# Side-chain swaps in a nanobody against a fungal thioredoxin domain

The starting design is a 118-residue nanobody sitting against a thioredoxin domain-containing protein from Dothideomycetes.

Target: MAQPIPIQSPLHLRALLSSTPVVVADFHATWCGPCHAIAPIFSQLSTTNSTPSSIVFVKIDVDAQKEIAREYGVSAMPTFLVFKEGTVVETVRGANVPALKVVVERARAWGEEISRAKKSREEERKKAEETKKSGEGEEVKGEETTVSGSYGISKGSGWKMSLS

Starting nanobody: QVQLVETGGGLVQAGGSLRLSCATSGFIPNVLFEGWYRQAPGKERELVASITPSGKTAYADSVKGRFTISRDNAKNTISLEMNSLKPDDTAVYYCNIYSLDNPERENWGQGTQVTVSS

The two are predicted to dock like this:
């Protein structure tokens, strides 16, 4: 079960926001007494609820990550933000344990819903691809590149990122 | 147990290009993202480019527009294309896999040296 992830840079946070449907963030400071008091609760919520496809928990030291604190307008600690698909949708200010627990329960539900929807779409897409390949194989010995000439795929096709 | 092998470093002049490659072996559950990091002498290792399992990429401001991360799932490799290199890009470059179960992963490869001369 995962402890809250200490954020090491703005890019680190962006990577996590891009990979996970829901991120719950604890903005704290080493000099902040109430932050220390609620930290064990946040850690327990993390170990209980963290799921890679749904929800992860992070902690952000506002003195080490001044750019992030400024970006999200965090000026008092502790502050908890819930990111849903990269966008802040909930804020809990102060060491308010009951409010934090309510928000985390809602965040977990959002993460599970998004994860299920994503998995369902992926299964439908795979099923459609299997049906399409079977049908194409039966009717025509399909050439994957038969139409490609009209798109210029042999070289500078529509994916300019091929230089990667 | 995961093994990471970085290749492709070398000495280039400012403005030049290099392509780094990272071969991964072994199984890692619960991957959040894969990334390229760099560590200049006397500095901490820093993440410079990331790619998620779904293919979303992100970059540190210092390299955005010049570096491109990509992944080849068939070969279990990730690559970093580096263009318009600057002396400030001189560092040992490492790849790593960031997972939920071990977010403070300490199993790093030896890295590959990139040296950009002025």
């Amino acid at each position: 079960m995962a402890q809250p992830i200490p954020i090491q840079s703005p890019l680190h946070l962006r990577a996590l926001l891009s990979s996970t449907p829901v991120v719950v963030a604890d903005f704290h400071a080493t000099w902040c007494g109430p932050c220390h008091a609620i930290a064990p609760i946040f850690s327990q919520l993390s170990t209980t609820n963290s799921t890679p496809s749904s929800i992860v928990f992070v902690k952000i030291d506002v003195d080490a990550q001044k750019e992030i604190a400024r970006e999200y307008g965090v000026s008092a600690m502790p502050t908890f933000l819930v990111f849903k698909e990269g966008t802040v949708v909930e804020t809990v200010r102060g060491a308010n344990v009951p409010a934090l627990k309510v928000v985390v329960e809602r965040a977990r539900a959002w993460g599970e819903e998004i994860s299920r929807a994503k998995k369902s779409r992926e299964e439908e897409r795979k099923k459609a691809e299997e049906t399409k390949k079977s049908g194409e194989g039966e009717e025509v010995k399909g050439e994957e590149t038969t139409v490609s000439g009209s798109y210029g795929i042999s070289k500078g096709s529509g994916w300019k990122m091929s230089l990667s | 147990q995961v093994q990471l092998v970085e290749t492709g470093g070398g000495l280039v002049q400012a403005g030049g290009s290099l392509r780094l490659s990272c071969a991964t072996s072994g199984f890692i559950p619960n991957v959040l993202f894969e990334g390229w990091y760099r560590q200049a002498p006397g500095k901490e290792r820093e993440l410079v480019a990331s790619i998620t399992p779904s293919g979303k990429t992100a970059y540190a401001d210092s390299v955005k527009g010049r570096f491109t991360i990509s992944r080849d799932n068939a070969k279990n490799t990730i690559s970093l294309e580096m263009n318009s290199l600057k002396p400030d890009d001189t560092a040992v470059y490492y790849c790593n896999i960031y997972s939920l179960d071990n977010p403070e992963r300490e199993n790093w490869g030896q890295g590959t040296q990139v040296t950009v001369s002025s």

Numbering is sequential along each chain, with no antibody scheme. The nanobody covers the target's helix around L11 to S19 and a neighbouring loop, S50 to P52. CDR1 meets both, CDR2 follows the helix, and CDR3 reaches from the helix to the loop and the target's N-terminus.

All structures here are computed, and every verdict on binding is a prediction drawn from the modelled interface. Each design makes one swap in the parent sequence, meaning the best one so far.

## L100P

The nanobody's L100, in CDR3, rests against target A2, S50, T51, P52 and V56. With proline there, the design is predicted to bind far more weakly, and no reliable pose emerges. Proline has less reach and restricts the backbone, either of which could unseat this loop.

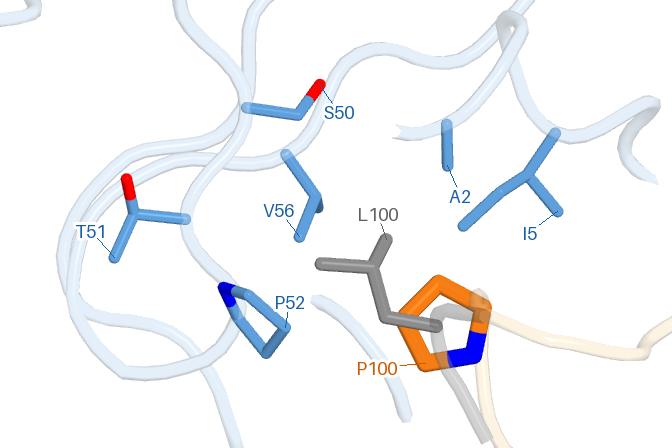
L100P near target A2, P52 and V56, with the old side chain gray, the new one orange and target residues blue. In every panel, a dashed line is a polar contact in that particular model; the description keeps to bonds found in a majority of the models.

## Y59R

Y59 in CDR2 makes a backbone hydrogen bond to target R14. Swapping it for arginine leaves the prediction about level, so tyrosine stays. The bond persists, as one might expect when the main chain supplies it.

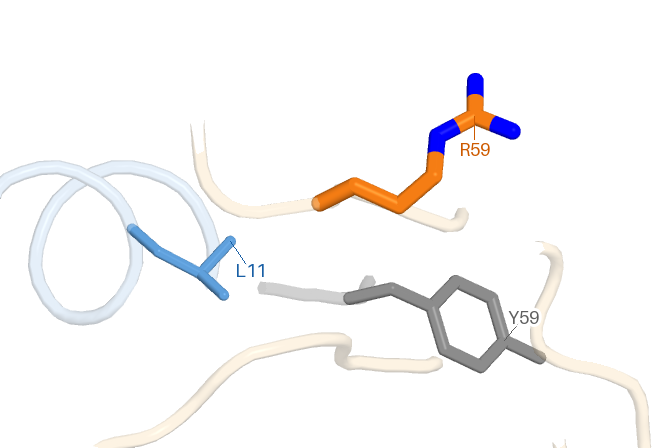
Y59R with target L11.

## T52V

CDR2's T52 lies against target S18 and S19. Valine makes the modelled interface deteriorate sharply, leaving no trustworthy placement. The two side chains are nearly the same shape, which suggests that threonine's hydroxyl matters beside these polar serines.

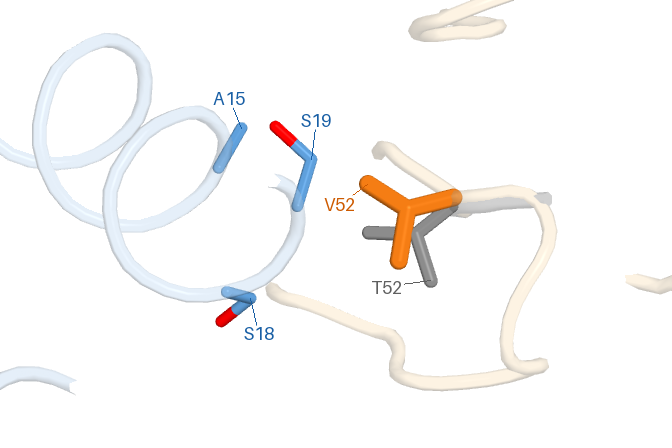
T52V laid onto the parent's pose, near target A15, S18 and S19.

## I28V

I28 in CDR1 has no consistent contact with the target. The valine design comes out ahead in the prediction and becomes the parent sequence. V28 makes no lasting contact either, so contacts cannot explain the gain; an effect on loop shape is possible.

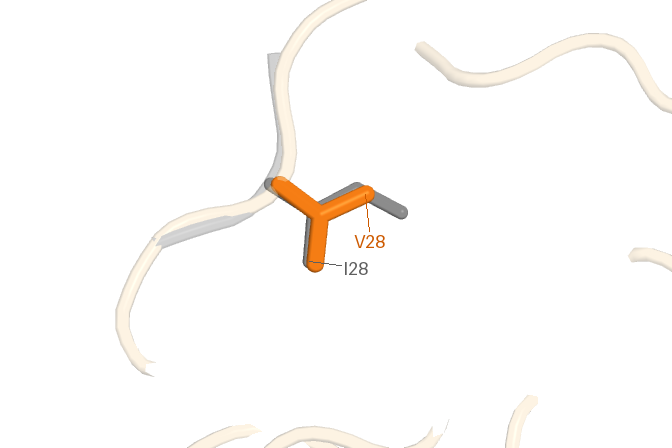
I28V, with no target residue close enough to draw.

## L32T

Also in CDR1, L32 touches target L16 and forms a backbone hydrogen bond to S19. Threonine is predicted to weaken binding greatly, and the model cannot settle on a complex. A shorter, more polar side chain probably covers the target's leucine poorly.

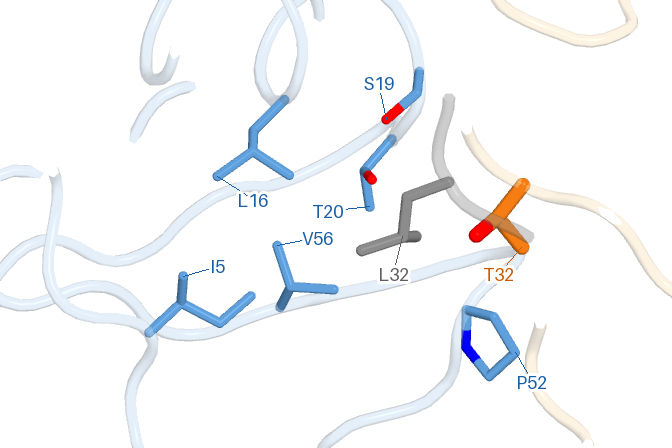
L32T laid onto the parent's pose, near target L16, S19 and P52.

## S50N

The nanobody's own S50, in CDR2, only grazes target L11 and A15. Asparagine puts the design far behind in the prediction. N50 presses against A15, the pose moves, and CDR3's P103 loses its contact with target I5. There may be too little room here for a larger polar group.

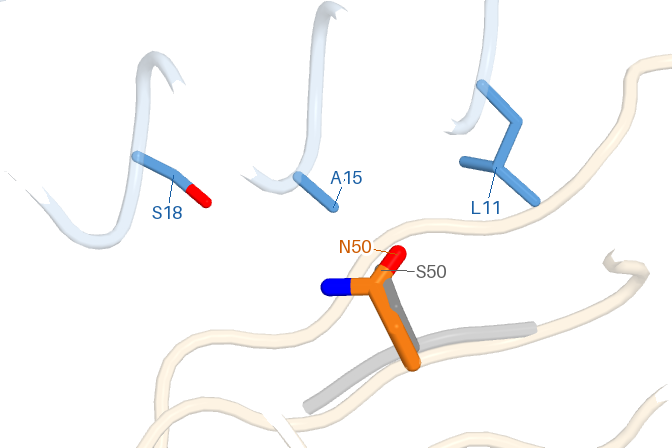
S50N facing target L11, A15 and S18.

## A58T

A58 in CDR2 just brushes target L11. When it becomes threonine, the modelled interface deteriorates. The nanobody repositions, and T58 touches target R14 and W159. Added contact is evidently not enough, perhaps because the branched side chain fits awkwardly against the helix.

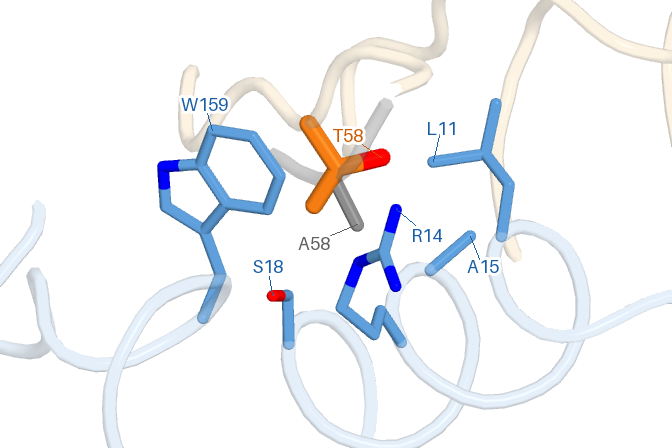
A58T with target L11, R14, S18 and W159.

## A58F

Next, phenylalanine replaces the same alanine at the edge of target L11. Predicted binding is much weaker, and no convincing docked arrangement appears. The ring is probably too bulky and nonpolar for a spot bordered by target R14 and S18.

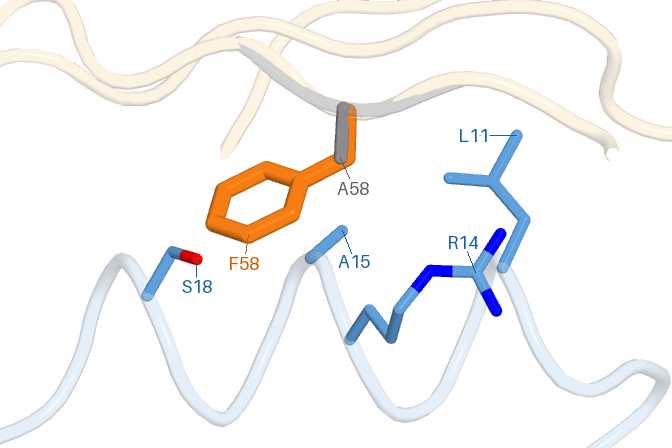
A58F laid onto the parent's pose, near target L11, R14 and S18.

## A58N

Here asparagine takes the place of A58 and its glancing contact with target L11. This design is predicted to bind more tightly, and N58 joins V28 in the parent sequence.

N58 lies along target R14 and hydrogen-bonds to S18, while the pose adjusts and P103 leaves target I5. The amide seems to offer what threonine and phenylalanine do not: a polar group at the right reach for that serine.

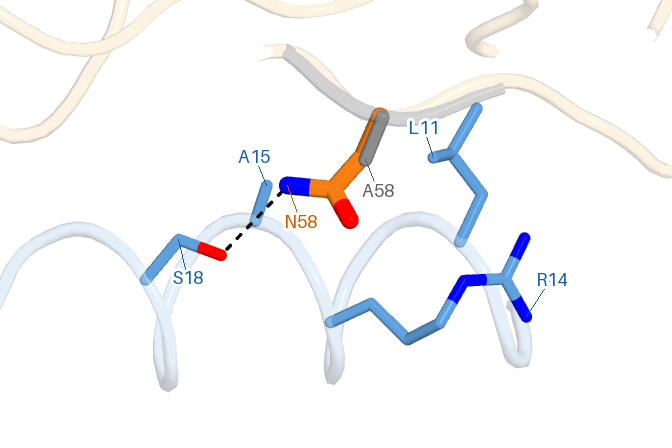
A58N with target L11, R14, A15 and S18.

## L100W

In the updated parent sequence, L100 touches only target A2 and P52. Tryptophan comes out roughly even in the prediction and is not kept.

W100 adds target S50, T51 and V56. As the pose shifts, nanobody E104 gains a hydrogen bond to target Q8, but L32 loses both its contact with L16 and its bond to S19. The gains and losses may cancel.

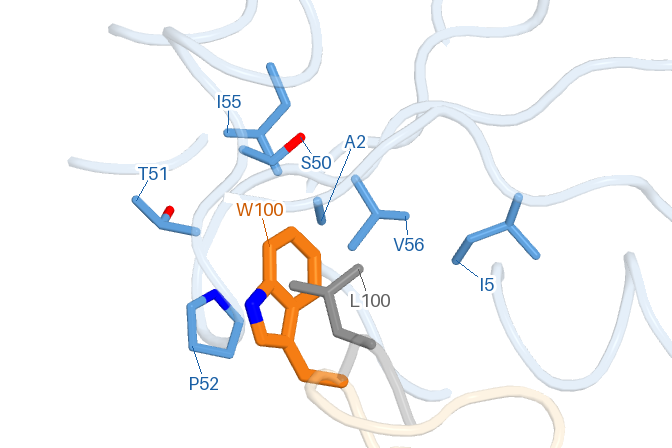
W100 and the original leucine of L100W, near target A2, S50, T51, P52 and V56.

## L32Y

The nanobody's L32 now sits against target L16 and P52, with its backbone still bonded to S19. The modelled interface deteriorates badly with tyrosine, and no dependable pose is found. Together with the threonine result, this suggests a site suited to a medium-sized aliphatic side chain.

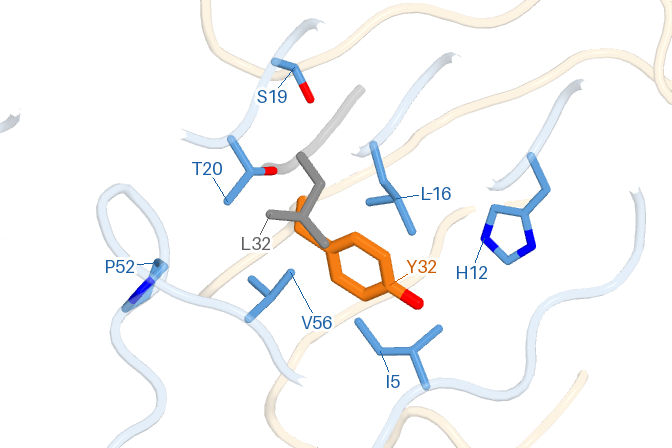
L32Y laid onto the parent's pose, near target L16, S19 and P52.

## R105N

R105 in CDR3 makes no persistent contact with the target. Predicted binding is essentially unchanged with asparagine, and the parent sequence stands. Although the pose moves, N105 also finds no steady partner, so the charge here appears to matter little.

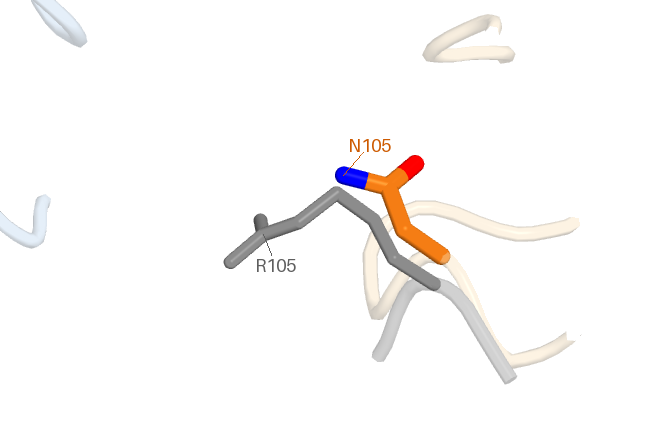
R105N with the parent laid onto the new pose and no target residue close enough to draw.

## L100G

Glycine removes the L100 side chain that touches target A2 and P52. The design falls behind in the prediction. G100 only skims P52, and the altered pose brings nanobody K64 near target R14, pairing two positive charges. Lost packing, extra flexibility and repulsion could all contribute.

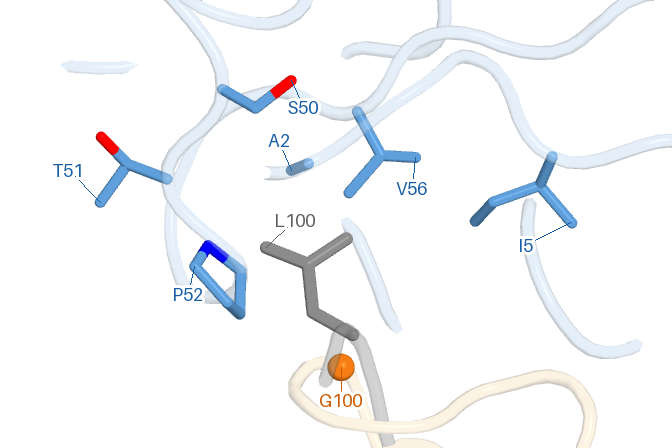
L100G near target A2, P52 and V56.

## T52N

Asparagine replaces T52, the CDR2 residue resting on target S18 and S19. The result is predicted to bind far more weakly. In a shifted pose, N52 hydrogen-bonds to the backbone of S18 in place of the earlier packing. Given valine's result too, this site seems to need both threonine's compact shape and its hydroxyl.

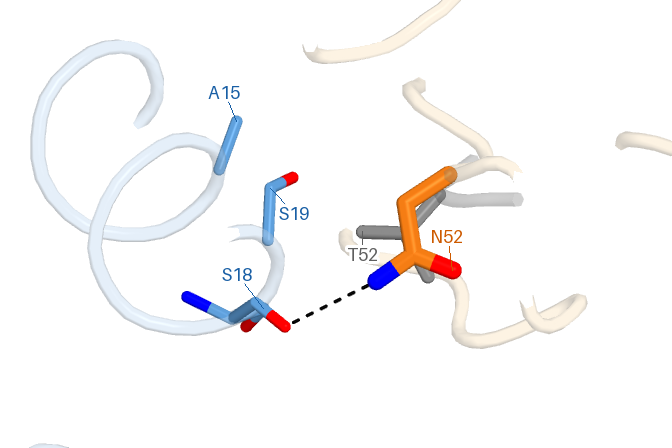
T52N with target A15, S18 and S19.

## L100F

This swap puts phenylalanine where L100 meets target A2 and P52. The modelled interface improves, and F100 is carried forward alongside V28 and N58.

With some movement of the pose, the ring covers target A2, S50, T51, P52 and V56. It probably fills this patch better than leucine. Tryptophan reaches the same residues without a predicted gain, so the smaller ring may fit more comfortably, though the contacts do not settle that.

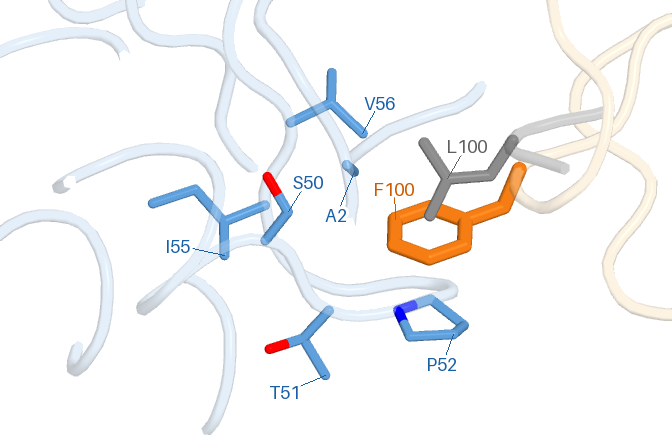
L100F with the parent laid onto the new pose, near target A2, S50, T51, P52 and V56.

## S50D

Aspartate replaces the nanobody's S50, which lightly touches target L11 and A15. The design comes out far behind in the prediction, with no credible complex. As with asparagine, crowding is a likely cause, and burying a charge against these nonpolar residues would add to the cost.

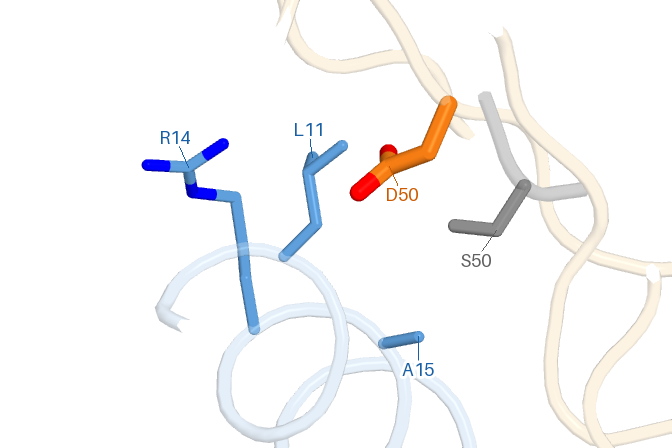
S50D near target L11, R14 and A15.

## The resulting nanobody

The best design overall carries I28V, A58N and L100F. It is predicted to bind far more tightly than the starting design, and its interface is modelled with confidence.

Final sequence: QVQLVETGGGLVQAGGSLRLSCATSGFVPNVLFEGWYRQAPGKERELVASITPSGKTNYADSVKGRFTISRDNAKNTISLEMNSLKPDDTAVYYCNIYSFDNPERENWGQGTQVTVSS

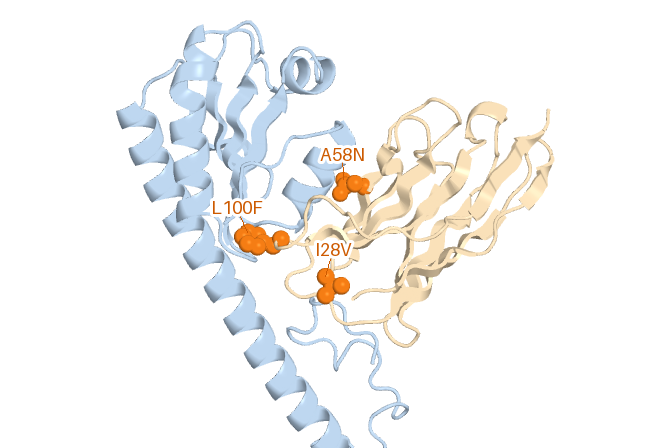
The final complex, with the target pale blue, the nanobody pale orange and the changed side chains as orange spheres.

## What this target wants from a binder

The predictions favor a binder that grips both the helix and the adjacent loop. On the helix, nanobody L47 covers target L11, F33 covers H12, A15 and L16, and Y98 contacts L16 and hydrogen-bonds to H12. Nanobody N30, K56 and P103 touch target P52, S18 and I5, respectively. None of these positions was varied.

The helix's polar side favors precisely sized polar partners: threonine at nanobody position 52 against target S18 and S19, and asparagine at 58 against R14 and S18. Position 59 works through its backbone and tolerates arginine. For the patch around target P52 and V56, the preferred side chain at nanobody position 100 is phenylalanine.

The predictions also favor a small serine at nanobody position 50, valine at 28 and leucine at 32, although L32 is no longer a steady contact in the final model. They argue against proline or glycine at 100, threonine or a bulky ring at 58, and larger polar or charged groups at 50. One possible weakness remains untested: nanobody D61 sits close to the similarly charged target E67.